# Reshaping a nanobody against a hydrogenase nickel incorporation protein

Our target was a bacterial hydrogenase nickel incorporation protein, or possibly one domain of it. The site combined a helical stretch near its N terminus with a strand and neighbouring loop near its C terminus.

The target sequence: MHEASLMDSLMFAINQSARAHGAKRVKWVRVRIGAHCHLSAAHLQHHYDEAAAGTVAEGAQLEIIQDDNETSPHADIVVLDSLEIETD

The starting binder, a 112-residue nanobody: EVQLVESGGGLVQAGGSLRLSCVASGILVRDAFLAWYRQPPGNERDWVATISRVLIAYADSVKGRFTVSRDNAKNTLYLQMNSLEPEDTATYYCWDYKFDIWGQGTLVTVSS

Computed backbone of the complex, before any changes:
């Protein structure tokens, strides 16, 4: 798994989703990890915290869902499932 | 030279489906960080979906209705659009993050 590449695309997608809603801050992010990704939740959380620093997603709680469906078309990737935003 | 060429747009009734294609040259779609955007008439470009080697994400307005995928053998990115609504009317663009290259766009018109 290319973790730096994942963080780049994840942070981009979070920012685009936040902009679409006029968000001032992201409170919570949910991601789904495909069955074949072999990615530890603790390791992902650490990289997320580093990548999110100084962005609208800083300090957001990361909820990680392992999707055990090995036949899913998304078994090899991470899906940005949803996020909760804060607007003013 | 990197090029992206969209196709598959057209006129469709609400509730219908279309599949858009973005054929790439000069990059490999398998490894690329690509996005779909759309520009409704008289409005700014809105993000629709992102796909990279390791991530897929969708705008909330299209989740459950649109699916992004790729065919690496054809070096093509797809956007399958189902349950289309008049609000989906826009010119749809394919975009490459690394080179900041846009396609020419393909027009989708959804009639009520």
């Amino acid at each position: 798994m290319h973790e730096a590449s994942l963080m780049d695309s994840l942070m981009f997608a979070i920012n685009q989703s936040a902009r679409a809603h006029g968000a001032k801050r992201v409170k919570w992010v949910r991601v789904r990890i495909g069955a074949h990704c072999h990615l530890s939740a603790a390791h992902l959380q650490h990289h997320y915290d580093e990548a999110a620093a100084g962005t609208v997603a800083e300090g957001a709680q990361l909820e990680i869902i392992q999707d055990d469906n090995e036949t899913s078309p998304h078994a090899d990737i991470v899906v940005l499932d949803s996020l909760e935003i804060e607007t003013d | 030279e990197v090029q992206l060429v969209e196709s598959g747009g057209g006129l469709v009734q609400a509730g219908g489906s279309l599949r858009l294609s973005c054929v790439a040259s000069g990059i490999l779609v398998r490894d690329a960080f690509l996005a779909w955007y759309r520009q409704p008439p008289g409005n700014e470009r809105d993000w629709v979906a992102t796909i990279s080697r390791v991530l897929i994400a969708y705008a909330d307005s299209v989740k459950g209705r649109f699916t992004v995928s790729r065919d690496n053998a054809k070096n093509t990115l797809y956007l399958q659009m189902n349950s289309l609504e008049p609000e989906d009317t826009a010119t749809y663009y394919c975009w490459d993050y690394k080179f900041d290259i846009w396609g020419q766009g393909t027009l989708v018109t959804v009639s009520s």

Every structure and outcome here was computed, so the effects are plausible predictions that no experiment has verified. Numbering runs sequentially along each chain, without an antibody scheme. Each trial altered the best binder so far, which I'll call the baseline.

## Valine in place of Leu55

We began in the binder's CDR2, where Leu55 lay against the target's Leu6, Ser9, Leu10 and Val78. Set against the baseline, the valine variant was a weaker predicted binder, and it was dropped. Valine kept only the target's Ser9 and Leu10, probably because it was too short to span the gap between helix and strand.

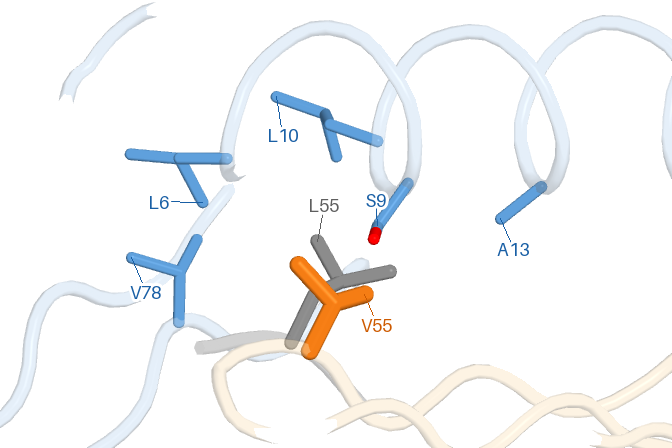
Valine in place of Leu55, with the old side chain gray, the new one orange, and target residues including Leu6, Leu10 and Val78 blue. In every panel, a dashed line is a polar contact in that particular model; the description keeps to bonds found in a majority of the models.

## Tryptophan in place of Thr50

Also in CDR2, Thr50 rested against the target's Phe12. With tryptophan there, predicted affinity was severely compromised, and the baseline stayed. The model could not settle on a bound arrangement, which suggested that a bulky double ring had no room so close to the helix.

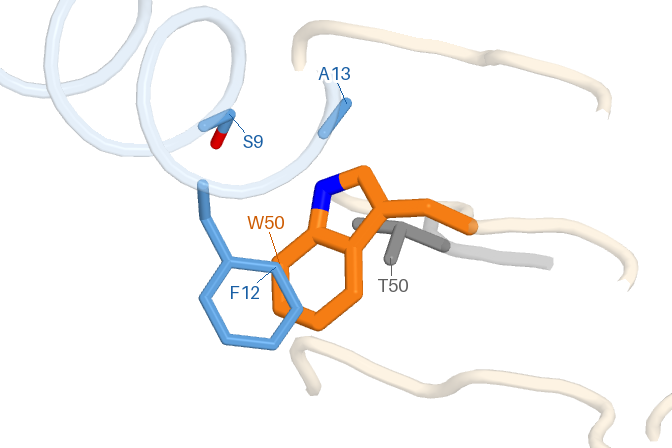
Tryptophan in place of Thr50, beside the target's Ser9, Phe12 and Ala13.

## Isoleucine in place of Leu28

Over in CDR1, Leu28 made no lasting contact with the target. The isoleucine variant came out as affinity-preserving in the prediction and was not adopted. Isoleucine made no lasting contact either, so the interface presumably never felt the difference.

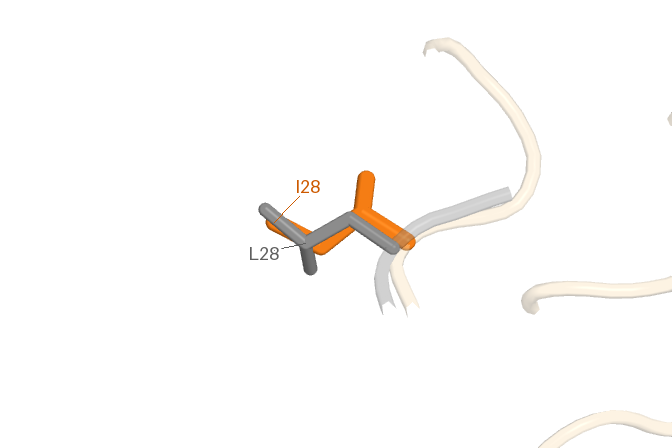
Isoleucine in place of Leu28, with no target residue near enough to draw.

## Tyrosine in place of Phe33, lysine in place of Trp95

Phe33 in CDR1 touched the target's Ser9 and Phe12, and Trp95 in CDR3 also met Phe12. The double variant was expected to associate far less readily than the baseline and was discarded. No reliable complex emerged. A hydroxyl and a positive charge may both have been unwelcome around the target's aromatic ring, but we couldn't separate their effects.

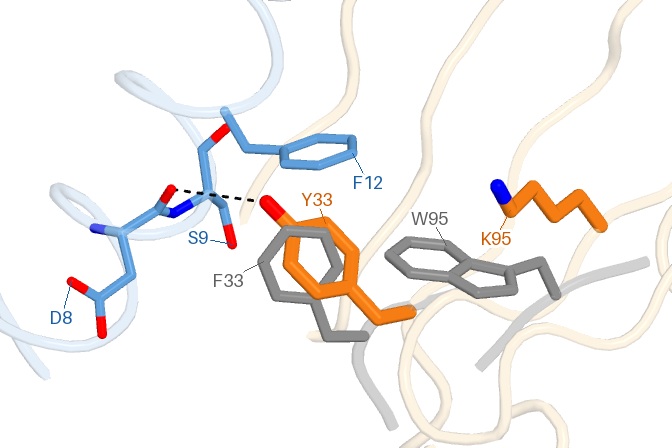
Tyrosine in place of Phe33 and lysine in place of Trp95, near the target's Asp8, Ser9 and Phe12.

## Phenylalanine in place of Leu55

Back to the binder's Leu55, nestled among the target's Leu6, Ser9, Leu10 and Val78. The takeaway for phenylalanine was that predicted binding improved, and this became the baseline. The ring kept those neighbours and reached the target's Ala13 and Leu80 too, although the binder's Thr50 lost touch with Phe12. A larger nonpolar side chain apparently filled this greasy pocket more completely.

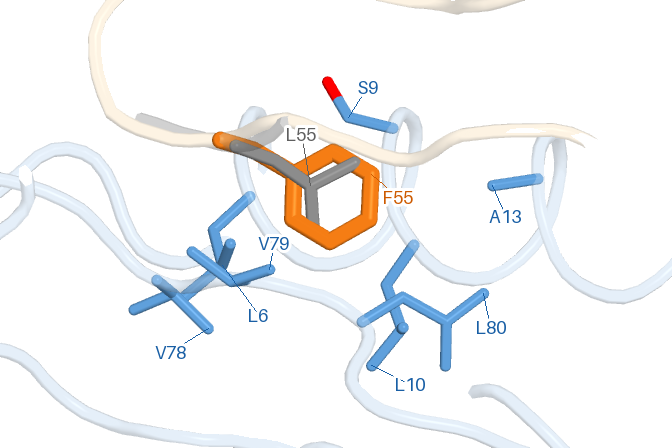
Phenylalanine in place of Leu55, among target residues including Leu6, Leu10, Ala13, Val78 and Leu80.

## Glutamine in place of Ser52, leucine in place of Trp95

Ser52 in CDR2 hydrogen-bonded to the target's Ser9, while Trp95 leaned on the target's Phe12. This variant was modelled as a much weaker binder than the baseline, and neither replacement was kept. Its placement on the target was uncertain, and this trial alone could not tell us which change was responsible.

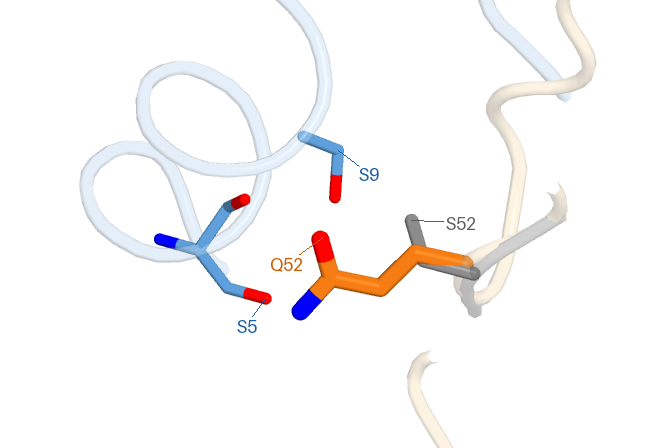
Glutamine in place of Ser52, laid onto the earlier design's pose beside the target's Ser5 and Ser9.

## Glutamine in place of Ser52

Now Ser52, the hydrogen-bond partner of the target's Ser9, was replaced by itself. Computed affinity was essentially unaltered, so serine stayed. Glutamine hydrogen-bonded to the target's Ser5 and Ser9. Nearby, the binder's Thr50 regained Phe12, and its Val54 traded the target's Leu6 for a side-chain contact with Val78. Because glutamine was tolerated alone, the previous loss probably came from removing Trp95, or from the combination.

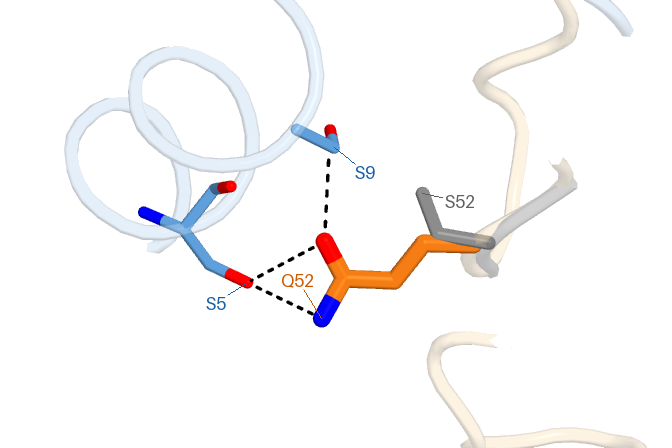
Glutamine in place of Ser52, with the target's Ser5 and Ser9.

## Arginine in place of Tyr97

In this baseline, CDR3's Tyr97 only grazed the target's Phe12. Arginine was predicted to preserve affinity and was not carried forward. It formed a salt bridge with the target's Asp8 and lay against Phe12, which the binder's Thr50 also touched again. Why no gain? Perhaps the ion pair only just repaid the cost of stripping water from both charges.

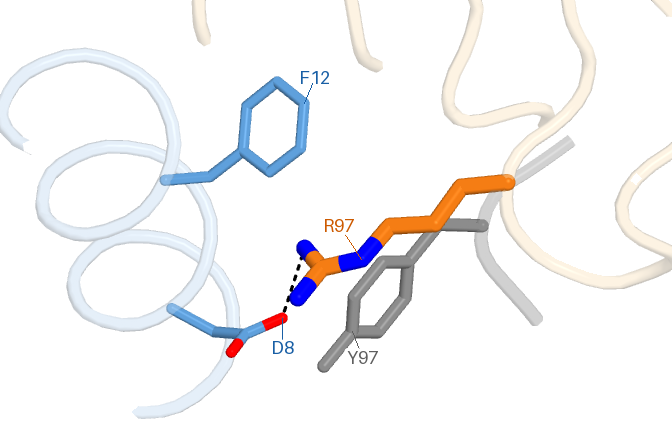
Arginine in place of Tyr97, with the target's Asp8 and Phe12.

## Isoleucine in place of Phe33, leucine in place of Ile56

Phe33 covered the target's Ser9 and Phe12. Ile56, in CDR2, touched the target's Ile77 and made backbone hydrogen bonds with Val78 and Leu80, as paired strands do. The variant was expected to associate more readily than the baseline, and both replacements were kept.

Leu56 preserved the old contacts, while Ile33 held only the target's Ser9. The binder's Thr50 recovered Phe12, and its Ser52 lost the bond to Ser9. These contacts did not explain the gain, and neither replacement could take the credit alone.

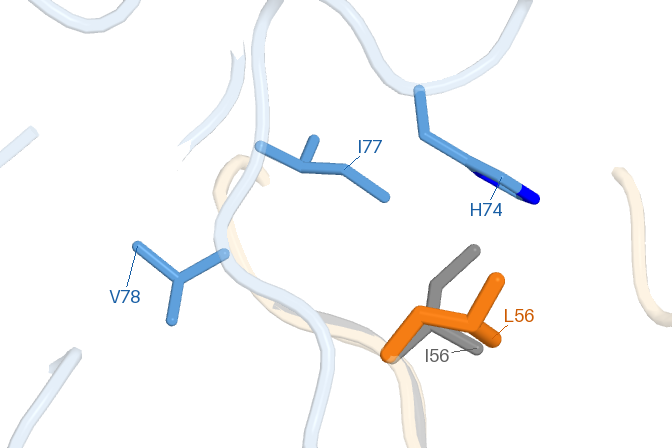
Leucine in place of Ile56, beside the target's His74, Ile77 and Val78.

## Tyrosine in place of Phe55

The binder's Phe55 sat among the target's Leu6, Ser9, Leu10, Ala13, Val78 and Leu80. With tyrosine, predicted binding deteriorated sharply, so phenylalanine remained. The model found no convincing way to dock the variant. The only addition was a hydroxyl, which was probably forced into a snug, nonpolar space without a good hydrogen-bond partner.

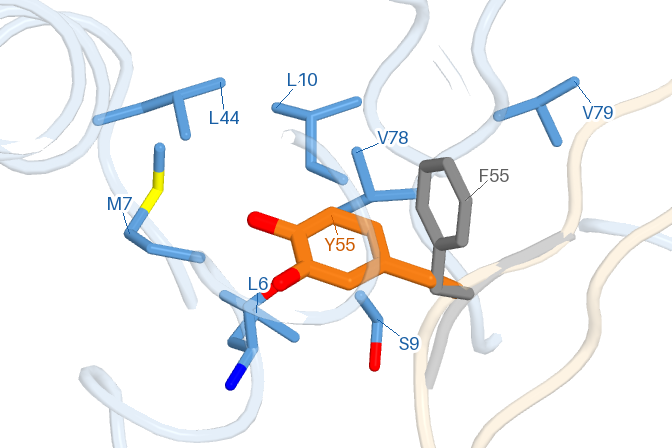
Tyrosine in place of Phe55, among target residues including Leu6, Met7, Leu10, Leu44 and Val78.

## Serine in place of Ile33, histidine in place of Phe55

Ile33 touched the target's Ser9, and Phe55 filled the pocket between helix and strand. Against the baseline, this variant was a far weaker predicted binder and was set aside. No dependable complex formed in the model. A polar ring in that pocket would fit the tyrosine result, but the loss of isoleucine's bulk could also have mattered.

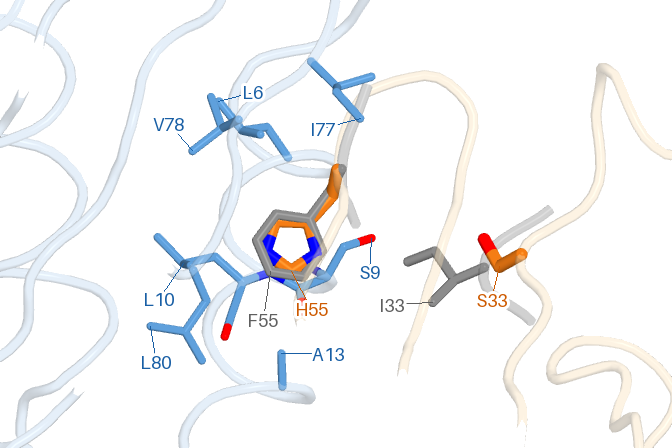
Histidine in place of Phe55, from the variant with serine in place of Ile33, near the target's Leu6, Leu10, Val78 and Leu80.

## Isoleucine in place of Leu28, on the current baseline

The binder's Leu28 still had no regular partner on the target. Predicted affinity with isoleucine was about unchanged, and leucine stayed. Ile28 likewise remained outside the interface. The bond from the binder's Ser52 to the target's Ser9 reappeared, without evident benefit.

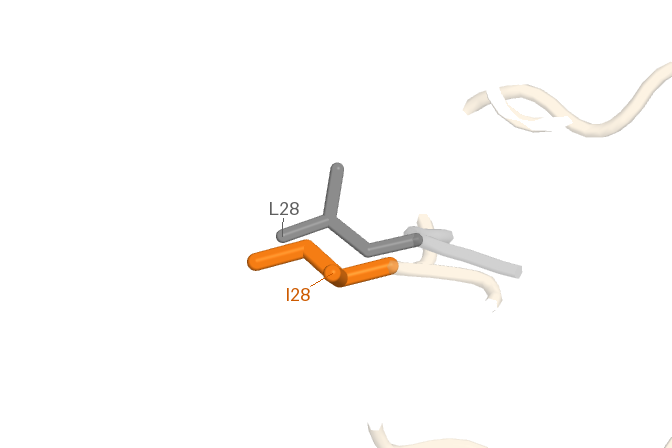
Isoleucine in place of Leu28, with no target residue close enough to appear.

## Leucine in place of Phe55

This replacement restored the original residue where Phe55 spanned the target's pocket, from Leu6 to Leu80. The model classed it as affinity-lowering, and it was not kept. Leucine lost the target's Ala13 and Leu80, though the binder's Ser52 regained its bond to Ser9. That mirrored the earlier gain and strengthened the inference that filling the pocket mattered.

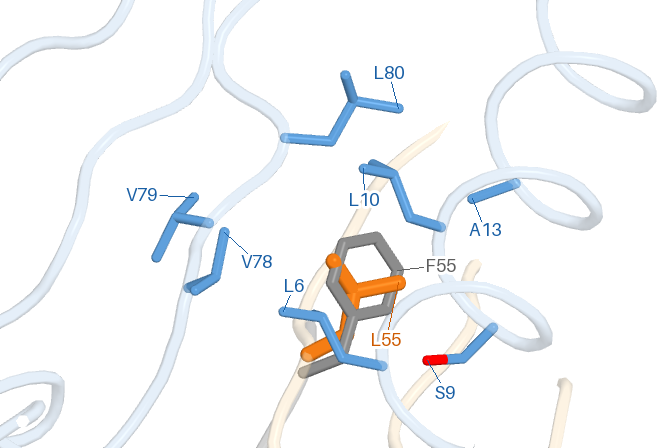
Leucine in place of Phe55, among target residues including Leu6, Leu10, Ala13, Val78 and Leu80.

## Tryptophan in place of Tyr97

By now, the binder's Tyr97 rested against the target's Asp8 and Phe12. The tryptophan variant was expected to associate about as readily as the baseline, which therefore stood. Tryptophan met the same neighbours, and the binder's Ser52 again bonded to Ser9. As with arginine, this position seemed tolerant of different large side chains.

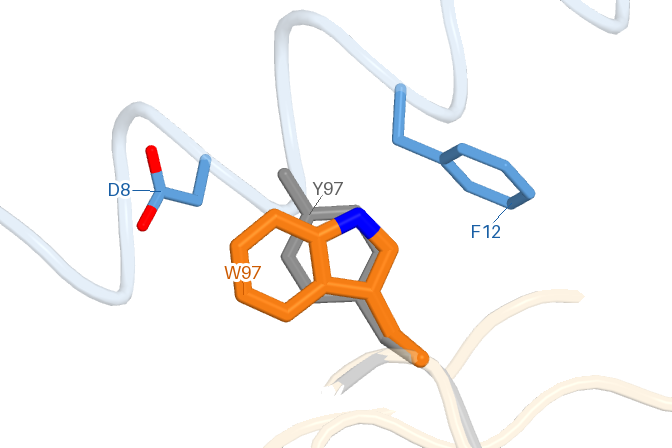
Tryptophan in place of Tyr97, with the target's Asp8 and Phe12.

## Leucine in place of Val54

Val54 in CDR2 touched the target's Met1 and Leu6, and its backbone hydrogen-bonded to Val78. With leucine, predicted binding improved, giving us a new baseline. Leucine kept the backbone bond but shifted its side-chain contact to the target's His2. The binder's Arg53 also met His2, its Ile33 reached Asp8, and its Ser52 bonded to Ser9. The longer side chain may have seated the loop better against the start of the helix.

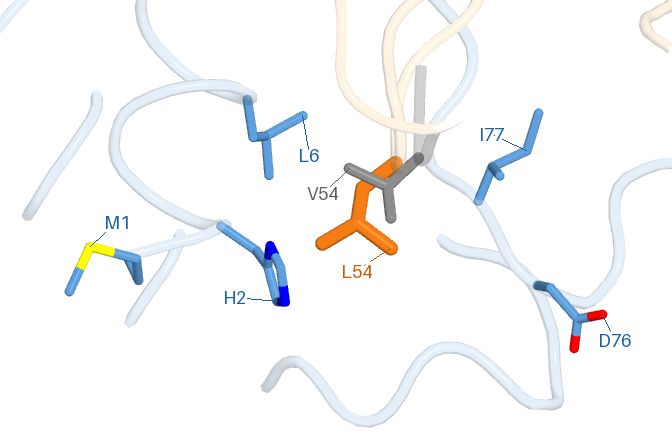
Leucine in place of Val54, near the target's Met1, His2, Leu6, Asp76 and Ile77.

## Valine in place of Ala35

Ala35 in CDR1 just brushed the target's Phe12. Set against the baseline, the valine variant was an equivalent predicted binder, so alanine stayed. Valine made fuller contact with Phe12, but the binder already flanked that ring well, and perhaps little was left to gain.

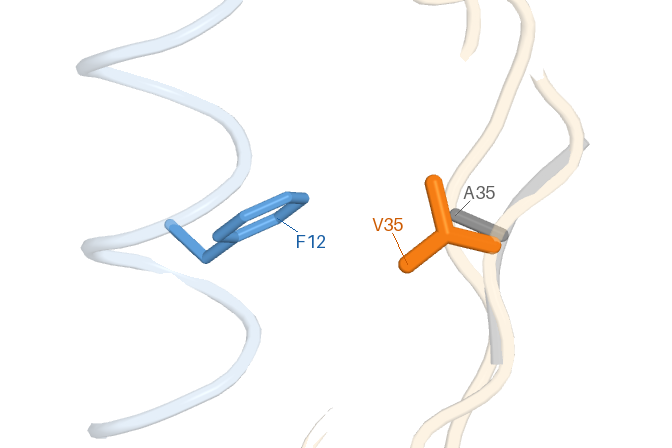
Valine in place of Ala35, with the target's Phe12.

## Arginine in place of Ser52, leucine in place of Ala57

Ser52 hydrogen-bonded to the target's Ser9, and Ala57, also in CDR2, sat against the target's Leu80. Computed affinity was badly compromised, and both replacements were discarded. The model gave no trustworthy bound structure. Crowding at position 57 or a poorly accommodated charge at 52 could each explain it, but neither was tested alone.

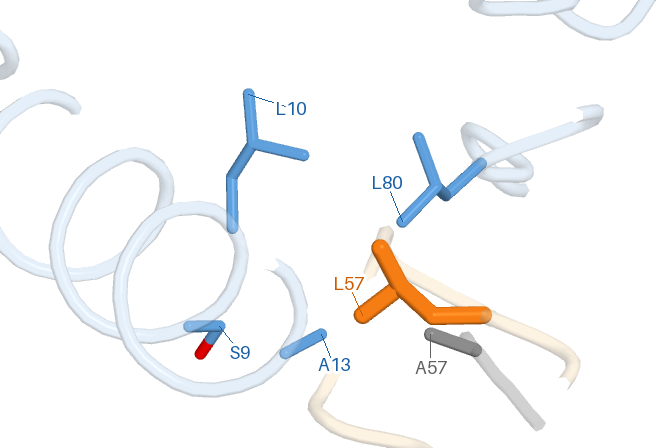
Leucine in place of Ala57, near the target's Ser9, Leu10, Ala13 and Leu80.

## What this target wanted from a binder

The best design overall carried Ile33, Leu54, Phe55 and Leu56. It was predicted to bind far better than the start, with a confidently modelled interface.

Its sequence: EVQLVESGGGLVQAGGSLRLSCVASGILVRDAILAWYRQPPGNERDWVATISRLFLAYADSVKGRFTVSRDNAKNTLYLQMNSLEPEDTATYYCWDYKFDIWGQGTLVTVSS

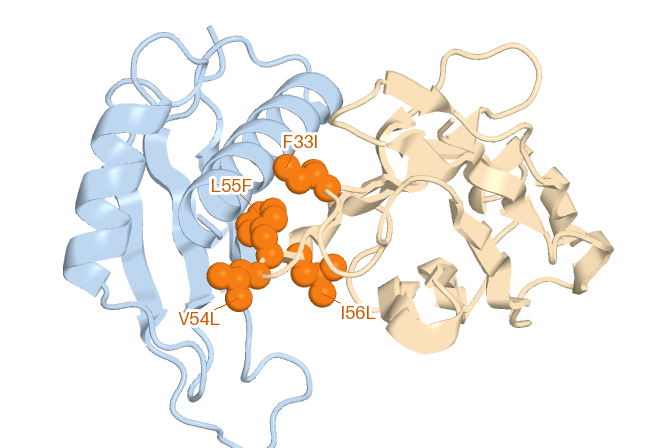
The whole final complex, with the target pale blue, the binder pale orange, and side chains that differ from the start as orange spheres.

Above all, the predictions favored a large, nonpolar ring at binder position 55, between the target's helix and strand. On either side, leucines at 54 and 56 paired their backbones with that strand, and their side chains met the target's His2, His74 and Ile77. Isoleucine served at 33, though its advantage was seen only together with Leu56.

The favored design surrounded the target's Phe12 with a small Thr50 and the aromatic Trp95 and Tyr97. Its framework contributed too, although untested by replacement: Trp47 lay along the helix, while Tyr37, Asp60 and Lys63 hydrogen-bonded to the target's Gln16, His21 and Asp81 backbone, respectively. Positions 28, 35 and 97 tolerated the replacements tried, and 52 accepted either serine or glutamine.

The predictions argued against a smaller side chain or an added hydroxyl at 55, and against tryptophan's bulk at 50. With less certainty, because these changes came in pairs, they also discouraged removing Trp95, making 33 and 55 polar together, or combining arginine at 52 with leucine at 57.